The target is a DUF7793 domain-containing protein, or possibly one domain of it. The site is a helical surface rich in nonpolar side chains, bordered by charged loops and the N-terminus, and the binder is an antibody Fv. Structures and effects on binding are all computed estimates, and none has been measured.

Target sequence: MDADYFENDYARLWIANQILFFEYKENVVLDLEAAQKVVLDRLMIQNEKEYPVLCDVRGIIDSDKAGRDYLAQSGSIMSKAVALLVHPNTSQVMSKFYLEVSKPRVSTRVFTDKNEAVNFLQYFI

Starting design: VH: EVQLQQSGPELVKPGASVKMSCKASGYTKTYYVMHWVKQKPGQGLEWIGYIDTDDGETKYNEKFKGKATLTSDKSSSTAYMELSSLTSEDSAVYYCARAGKTDYWGQGTLVTVSA VL: DIVMTQSPATLSVTPGDRVSLSCRASQSILLLTHWYRQKSHESPRLLIKYGNILASGIPSRFSGSGSGSDFTLSINSVEPEDVGVYYCQNKATPPYTFGSGTKLEIK

Here is the predicted structure of the unmutated complex.
């Protein structure tokens, strides 16, 4: 896929201003199938080039251990850095979950404001 | 369609350096990387590294650090690889390659190191 | 570095045979393996992306399967044009190492 925009059942992905935007759709349950699909489609649109990633997880309503484990292993592959965009009222438990799934390989921060997330990613272009 | 044209064969002496080129033509995305791959005669493929043709960032296989140097020139759509301190172990065909809907490979540059 | 081990080294087949080529990674690389075919005197050609995605322009007789550390390239019904050397490649983390190859021959 050579397009700058891609959409599957779980997420919308596009590249703009040298940042990869990754937005989960509403009411997504993050199981193994969803995690595998979104990581694969991200790698396909990146076309073997690393990007800073803005990962908007506000559409995720539930997850299972298999999905979380897959993202922990693979979610930061081909990323220069990750900004997680969460709801302002996200519980402390959910915040820790999101950091865990992006932790292993690259600089990762959690934001409730998209502009601040984008500003953080600028340092990694 | 994207095409990758590599420079011609090189016959060089041990201890010398050689610089080869890989020119891209046709429709080319602005945000891709160029990989380089070594293949000794009758042997398999070895990944050397890549260069990001947009910002010049490189990543090397540790085995080739100090041996290979990757550069690029955006204005001519050309990527380069220089091999230094050549030995007979460097005699091989060297490919450039990039990803797309299918992959694109150059035709290879034969380097022969002979005393 | 991730070592990619291919077997068998050589496979001699009759046209029409179903064949399977094995590739094992020294550690888990999830689904992240590419497969290539190199015909004599040609550059390699991508067959399979990321374990099981058929590359553009590749016939449907080719398929990929496996995950973790064990991967398989299958050819449903071998054709004479399939002669060549097949390589798997780690695409999970640099260095993006290749396997040693499997040579496919027609009897």
């Amino acid at each position: 896929m050579d397009a700058d925009y891609f959409e599957n059942d779980y997420a919308r992905l596009w590249i703009a201003n040298q940042i990869l935007f990754f937005e989960y759709k509403e009411n997504v349950v993050l199981d193994l199938e969803a995690a595998q699909k979104v990581v694969l489609d991200r790698l396909m649109i990146q076309n073997e080039k690393e990007y800073p990633v803005l990962c908007d997880v506000r559409g995720i309503i539930d997850s299972d251990k298999a999905g979380r484990d897959y993202l922990a292993q693979s979610g930061s592959i081909m990323s220069k850095a990750v900004a997680l965009l969460v709801h302002p009222n996200t519980s402390q438990v959910m915040s820790k979950f999101y950091l865990e799934v992006s932790k292993p390989r690259v600089s990762t921060r959690v934001f409730t404001d998209k502009n601040e997330a984008v500003n953080f990613l600028q340092y990694f272009i | 369609e994207v095409q990758l044209q590599q420079s011609g064969p090189e016959l060089v002496k041990p201890g010398a350096s050689v610089k080869m080129s890989c020119k891209a033509s046709g429709y080319t995305k602005t945000y891709y990387v160029m990989h380089w791959v070594k293949q000794k005669p009758g042997q398999g493929l070895e990944w050397i590294g890549y260069i990001d043709t947009d910002d010049g960032e490189t990543k090397y296989n540790e085995k080739f650090k100090g041996k290979a140097t990757l550069t690029s020139d955006k204005s001519s759509s050309t990527a380069y690889m220089e091999l230094s301190s050549l030995t007979s172990e460097d005699s091989a065909v060297y490919y450039c390659a990039r990803a797309g809907k299918t992959d694109y490979w150059g035709q290879g540059t034969l380097v022969t190191v002979s005393a | 570095d991730i070592v990619m081990t291919q077997s068998p080294a050589t496979l001699s087949v009759t046209p029409g045979d179903r064949v399977s080529l094995s590739c094992r990674a020294s550690q888990s690389i999830l689904l992240l393996t590419h497969w290539y075919r190199q015909k004599s005197h040609e550059s390699p050609r991508l067959l399979i992306k990321y374990g099981n995605i058929l590359a553009s322009g590749i016939p449907s007789r080719f398929s990929g399967s496996g995950s973790g550390s064990d991967f398989t390239l299958s050819i449903n019904s071998v054709e004479p044009e399939d002669v060549g050397v097949y390589y798997c490649q780690n695409k999970a983390t640099p260095p993006y190492t290749f396997g040693s190859g499997t040579k496919l021959e027609i009897k």

Numbering runs sequentially along each chain and follows no antibody scheme. Binder residues are marked heavy or light, and unmarked residues belong to the target.

At the start, the light chain covers the helices at L40, L43, M44, Y70 and S74, along with nearby I77. The heavy chain faces the loops at D2, D4, N47 to Y51, and K80. The chains meet at E48, which forms a hydrogen bond with heavy H35 and a salt bridge with light K91.

Trial 1 swaps D to E at heavy position 52, K to Y at heavy 101, L to I at light 31 and Y to L at light 50. Together they are predicted to be very harmful to binding. Beforehand, heavy D52 pairs with K49 and light Y50 rests on L40, L43 and M44, while heavy K101 grazes M1 and D2 and light L31 grazes Y70. The variant cannot be placed on the target with confidence, so its contacts are unknown. Disturbing the salt bridge or removing the aromatic ring could be responsible, but no swap can be singled out.

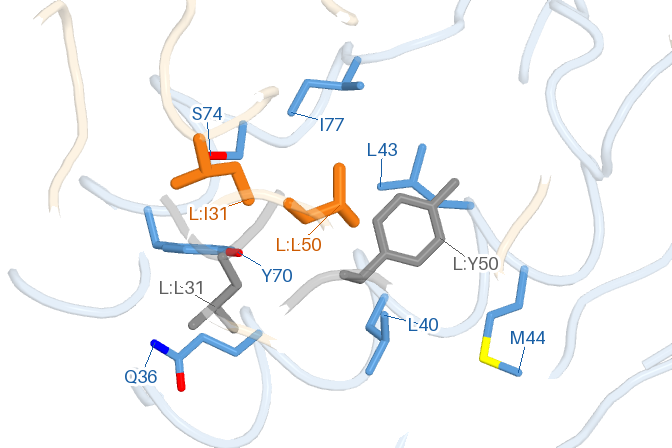
Light Y to L at position 50 and L to I at position 31 near L40, L43, M44 and Y70, with old side chains in gray, new ones in orange and target residues in blue. Only one of the repeated predictions is pictured each time, with dashes for its possible hydrogen bonds; a bond that most other predictions lack is treated as absent in the text.

Trial 2 swaps H to E at light position 34, and predicted affinity is lower than for the running best, still the starting design. The CDR-L1 histidine only brushes E48, and glutamate puts a negative charge beside that acid. Light K49 gains a salt bridge to E48, while heavy A99 loses its packing on N47. Repulsion between the carboxylates probably outweighs the new ion pair.

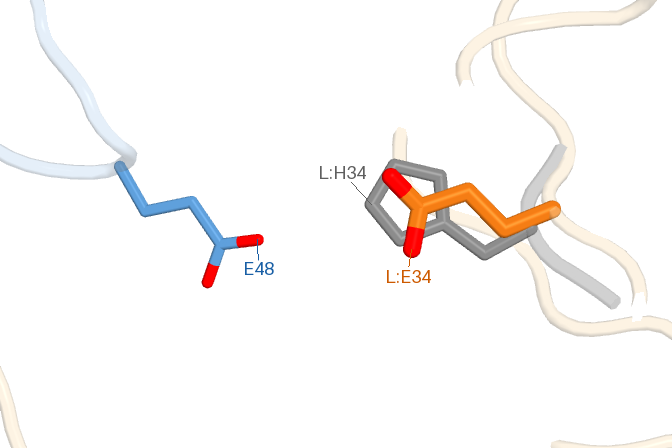
Light H to E at position 34, shown with target E48.

Trial 3, G to A at light position 51, likely makes the binder neither tighter nor looser. Neither residue keeps a contact with the target from this CDR-L2 position, so the added methyl seems to have nothing to act on. Heavy K29 stops packing on D2 at no evident cost.

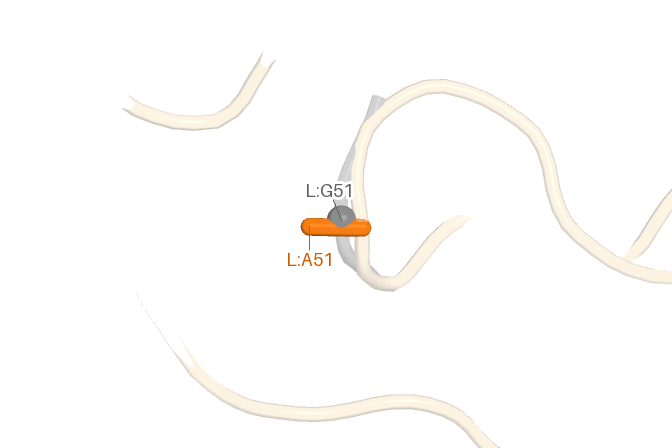
Light G to A at position 51, with no target residue near enough to be drawn.

Trial 4 combines K to F at heavy position 29, Y to S at heavy 31, L to P at light 31 and K to M at light 91. In the modelled complex, the set is affinity-neutral. Heavy F29 gives up the lysine's hold on D2. Heavy S31 merely brushes K49, where tyrosine lay on K49 and Y51 and hydrogen-bonded to D4. Light P31 grazes Y70 as leucine did, and light M91 replaces the salt bridge to E48 with packing.

Elsewhere, heavy Y32 settles on N47 as heavy A99 stops packing there, and light S28 gains a hydrogen bond to Q73. Gains may be offsetting losses, so the individual swaps need not be neutral. The running best is unchanged.

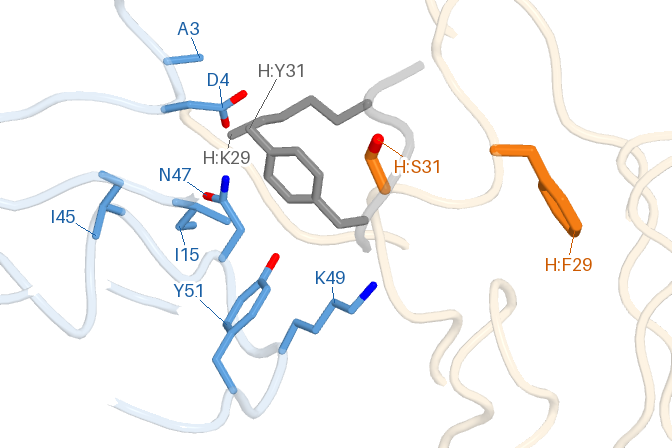
Heavy Y to S at position 31 and K to F at position 29, near D4, N47, K49 and Y51.

Trial 5, Y to R at light position 50, is predicted to be strongly affinity-reducing. The CDR-L2 tyrosine spans L40, L43 and M44, whereas arginine keeps only M44 and the binder shifts on the target. New salt bridges from heavy D55 and heavy E57 to K49 do not make up the difference. This swap is made alone, and it suggests that the nonpolar patch needs a broad, uncharged partner. That would also fit the result with leucine in trial 1.

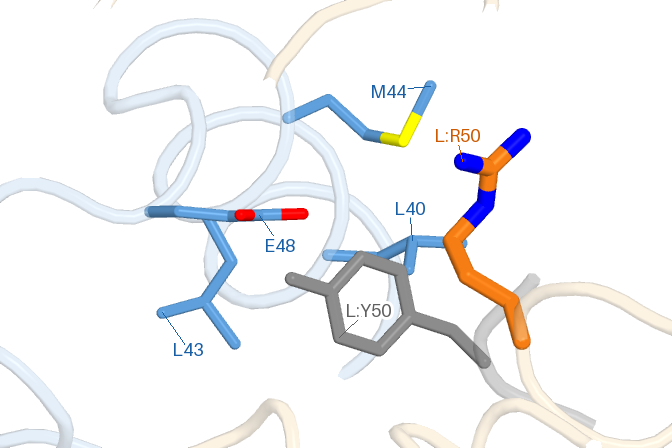
Light Y to R at position 50, with L40, L43, M44 and E48.

Trial 6 swaps G to T at heavy position 100, which is predicted to harm binding. The glycine backbone in CDR-H3 forms a hydrogen bond with N47, but threonine makes only glancing contact. Heavy A99 also loses its packing on N47, and heavy K29 its packing on D2. A branched side chain probably crowds the loop or restricts a backbone shape that glycine allows.

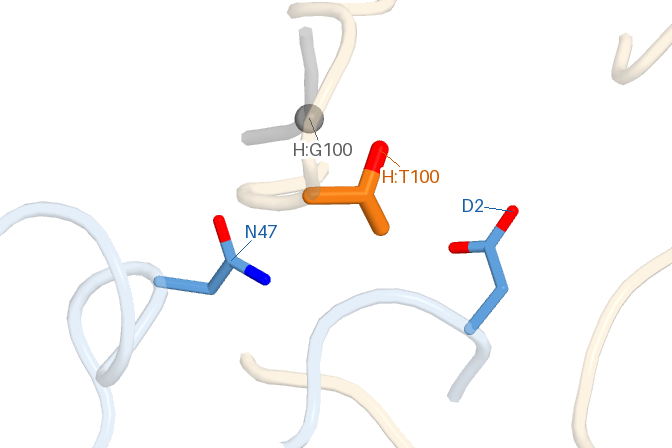
Heavy G to T at position 100, beside D2 and N47.

Trial 7 makes Y to L at heavy position 31, D to N at heavy 54, K to R at light 49 and T to I at light 93. Computed affinity falls below that of the running best. Heavy L31 keeps K49 but loses Y51 and the hydrogen bond to D4. In the framework, light R49 only skims M44, on which the lysine packed. Heavy 54 stays at the fringe near Q18, and light 93 has no lasting contact either way. Heavy D103 also ends up near the like charge of E48. Thinner packing and repulsion are both plausible causes.

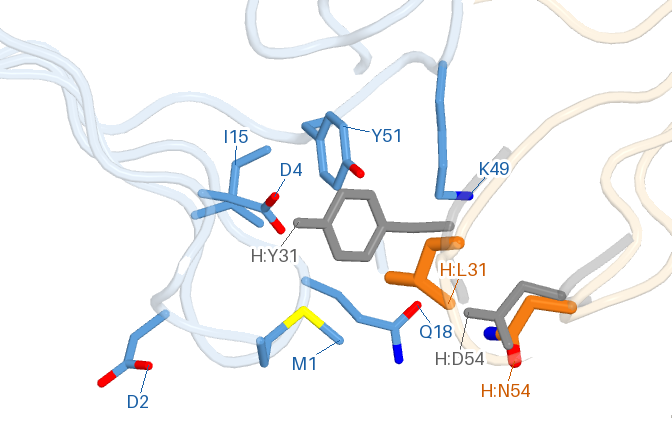
Heavy Y to L at position 31 and D to N at position 54, near D4, Q18, K49 and Y51.

Trial 8, Y to H at heavy position 50, likely leaves the binder about as tight as the running best. This CDR-H2 tyrosine only brushes E50, and histidine makes no consistent contact, so there appears to be little to lose. Heavy K29 again lets go of D2. The swap is not kept.

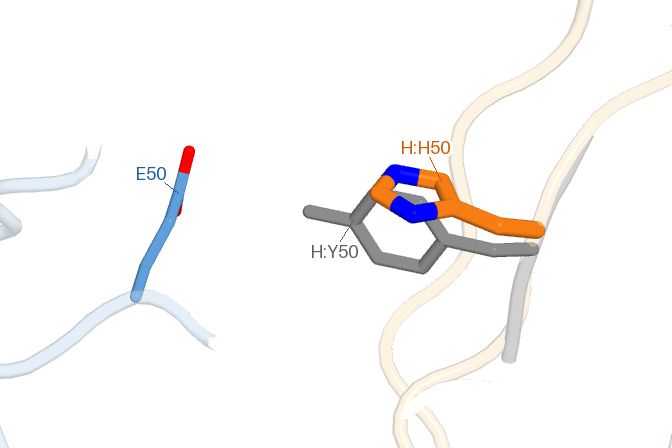
Heavy Y to H at position 50, shown with target E50.

Trial 9 swaps D to N at heavy position 55, an affinity-enhancing change in the modelled complex. The aspartate forms a salt bridge with K80, while asparagine only lightly touches K49 and K80. The contacts do not explain the gain. One possibility is that CDR-H2, which also carries heavy D52, D54 and E57, benefits from less crowding of negative charge. The variant becomes the running best.

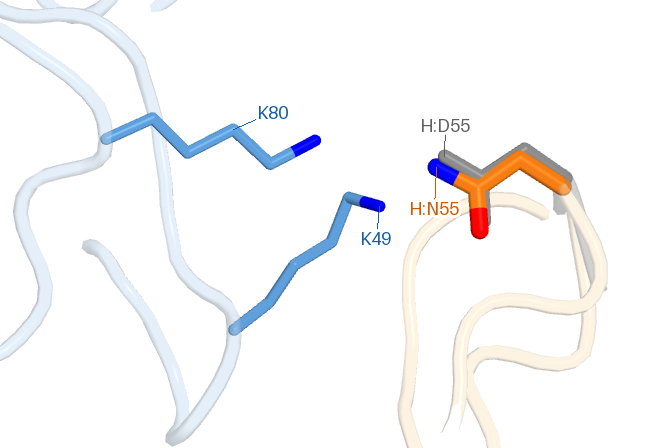
Heavy D to N at position 55, near K49 and K80.

Trial 10 changes the light chain with L to F at position 31, I to V at 53, K to M at 91 and P to R at 94. The prediction classes this set as affinity-enhancing. Light F31 packs on L43, where leucine only grazed Y70, and light L32 gives up its own contact with L43. The smaller light V53 keeps L40 but loses M44. Light M91 packs on E48 in place of the salt bridge, and light H34 gains a hydrogen bond to that acid. Light R94 forms a salt bridge with E50, which proline did not reach. Heavy A99 loses its backbone hydrogen bond to N47.

A ring against the nonpolar helix and a positive charge by E50 both make chemical sense, although neither is tested alone. All four swaps are carried into the running best.

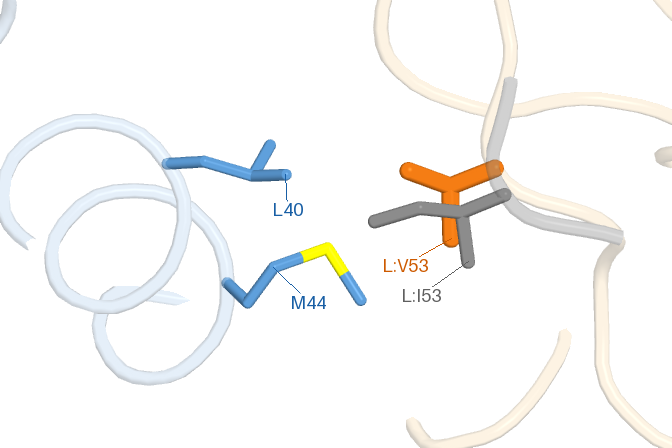
Light I to V at position 53, with L40 and M44.

Trial 11 swaps K to N at heavy position 29 and Y to F at heavy 31, and the pair is predicted to be inconsequential for binding. In the current running best, heavy K29 pairs with D4 and heavy Y31 lies on Q18. Afterwards, heavy N29 just reaches N47 and heavy F31 lies on D2. CDR-H1 seems able to trade contacts along this edge of the site. Neither swap is kept.

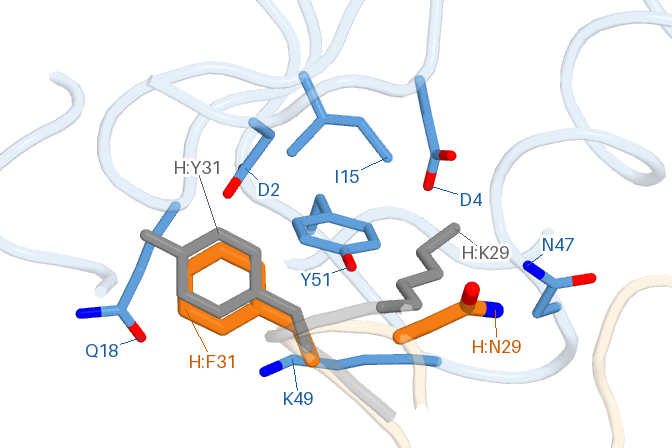
Heavy Y to F at position 31 and K to N at position 29, near D2, D4, Q18 and N47.

Trial 12 swaps K to T at heavy position 29 and D to T at heavy 103, and predicted affinity is higher than for the running best. Heavy T29 exchanges the salt bridge to D4 for packing on D2 and A3. Its neighbours engage too: heavy T28 hydrogen-bonds to the backbone of D2, and heavy T30 bonds to D4, including through backbone. The compact threonine may let CDR-H1 lie closer to the N-terminus. Heavy 103 has no persistent contact before or after, but removing its charge could help near so acidic a surface. Both swaps are carried forward.

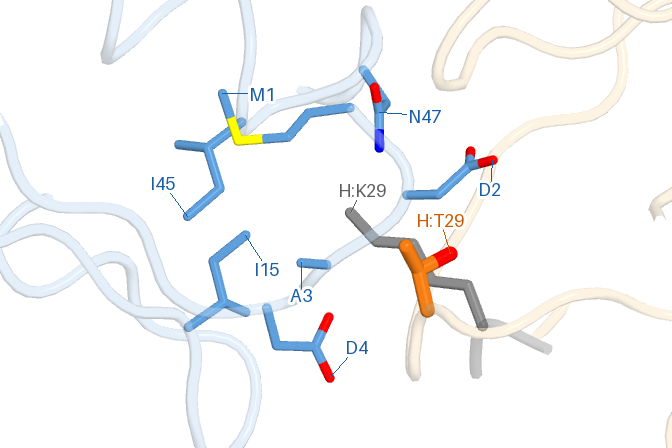
Heavy K to T at position 29, beside M1, D2, A3 and D4.

Trial 13, with T to S at heavy position 29 and H to F at heavy 35, likely gives a looser binder. Without threonine's methyl, heavy S29 only skims D2, D4 and N47 instead of packing on D2 and A3. Heavy F35 lies against E48 but cannot replace the histidine's hydrogen bond, which probably leaves the carboxylate less well satisfied. Heavy D52 also loses its packing on K49. Either swap could account for the decline.

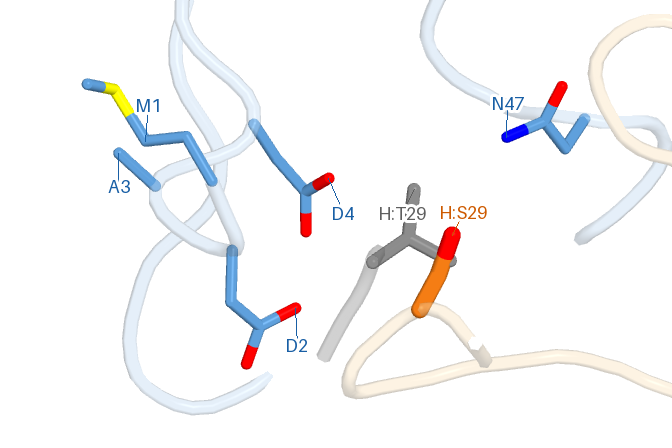
Heavy T to S at position 29, near D2, A3, D4 and N47.

Trial 14 swaps Y to L at heavy position 31 and Y to R at heavy 50, an affinity-reducing change in the modelled complex. In the running best, heavy Y31 now nestles among I15, Q18, K49 and Y51 and hydrogen-bonds to the backbone of Q18. Leucine retains only K49, and heavy T28, T29 and T30 each lose some of their grip on the N-terminus. Heavy R50 grazes E50 much as tyrosine did, with no salt bridge. Light L30 gains S74 and light F31 gains V39 and Y70, but the loosening of CDR-H1 appears to matter more.

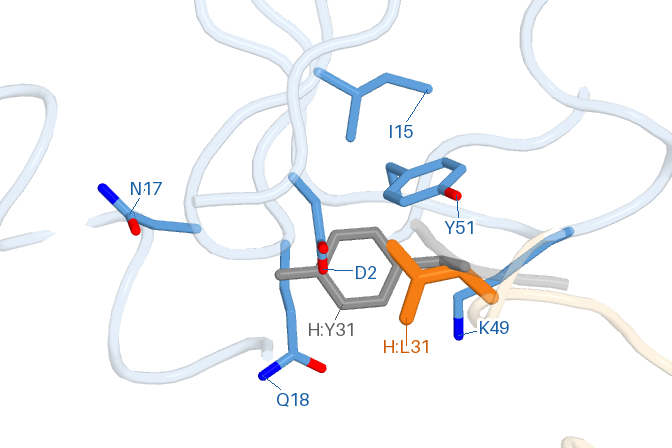
Heavy Y to L at position 31, with I15, Q18, K49 and Y51.

Trial 15 pairs Y to I at heavy position 31 with F to N at light 31, and is also predicted to reduce affinity. Like leucine, heavy I31 keeps only K49, and heavy T28 and T29 lose their hold on the N-terminus. The small, polar light N31 leaves L43 and just brushes Y70. Light L30 picks up S74 and light Y96 picks up M78, without restoring the balance. Each chain loses a packed aromatic ring, and both losses may contribute.

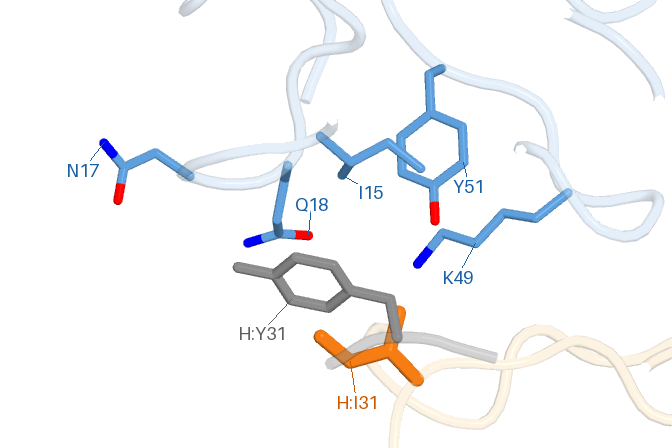
Heavy Y to I at position 31, with I15, Q18, K49 and Y51.

The best design overall comes from trial 12. Its heavy chain carries K to T at position 29, D to N at 55 and D to T at 103. Its light chain carries L to F at 31, I to V at 53, K to M at 91 and P to R at 94. It is predicted to bind far better than the start, with a confidently modelled interface.

Final design: VH: EVQLQQSGPELVKPGASVKMSCKASGYTTTYYVMHWVKQKPGQGLEWIGYIDTDNGETKYNEKFKGKATLTSDKSSSTAYMELSSLTSEDSAVYYCARAGKTTYWGQGTLVTVSA VL: DIVMTQSPATLSVTPGDRVSLSCRASQSILFLTHWYRQKSHESPRLLIKYGNVLASGIPSRFSGSGSGSDFTLSINSVEPEDVGVYYCQNMATRPYTFGSGTKLEIK

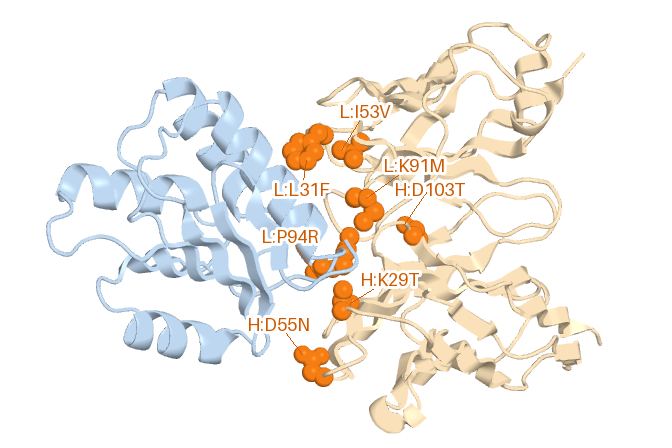
The final complex, with the target in pale blue, the binder in pale orange and side chains that differ from the start as orange spheres.

The predictions favor broad, uncharged cover for L40, L43 and M44. Tyrosine at light 50 has the clearest support, accompanied by phenylalanine at light 31 and valine at light 53. Around E48, they favor hydrogen-bonding histidines at heavy 35 and light 34, with methionine accepted at light 91. The adjoining charges meet opposite ones: heavy D52 for K49, light R94 for E50 and heavy E57 for K80. Heavy 55 nevertheless does better as neutral asparagine.

Near the N-terminus, the predictions favor glycine at heavy 100, threonines at heavy 28 to 30, and tyrosine at heavy 31 against I15, Q18, K49 and Y51. The evidence for heavy 29 and 31 comes only from combined swaps, and serine and phenylalanine at heavy 31 are tolerated in earlier backgrounds. The changes to avoid are arginine at light 50, an acid beside E48, a branched residue at heavy 100 and, less certainly, leucine or isoleucine at heavy 31.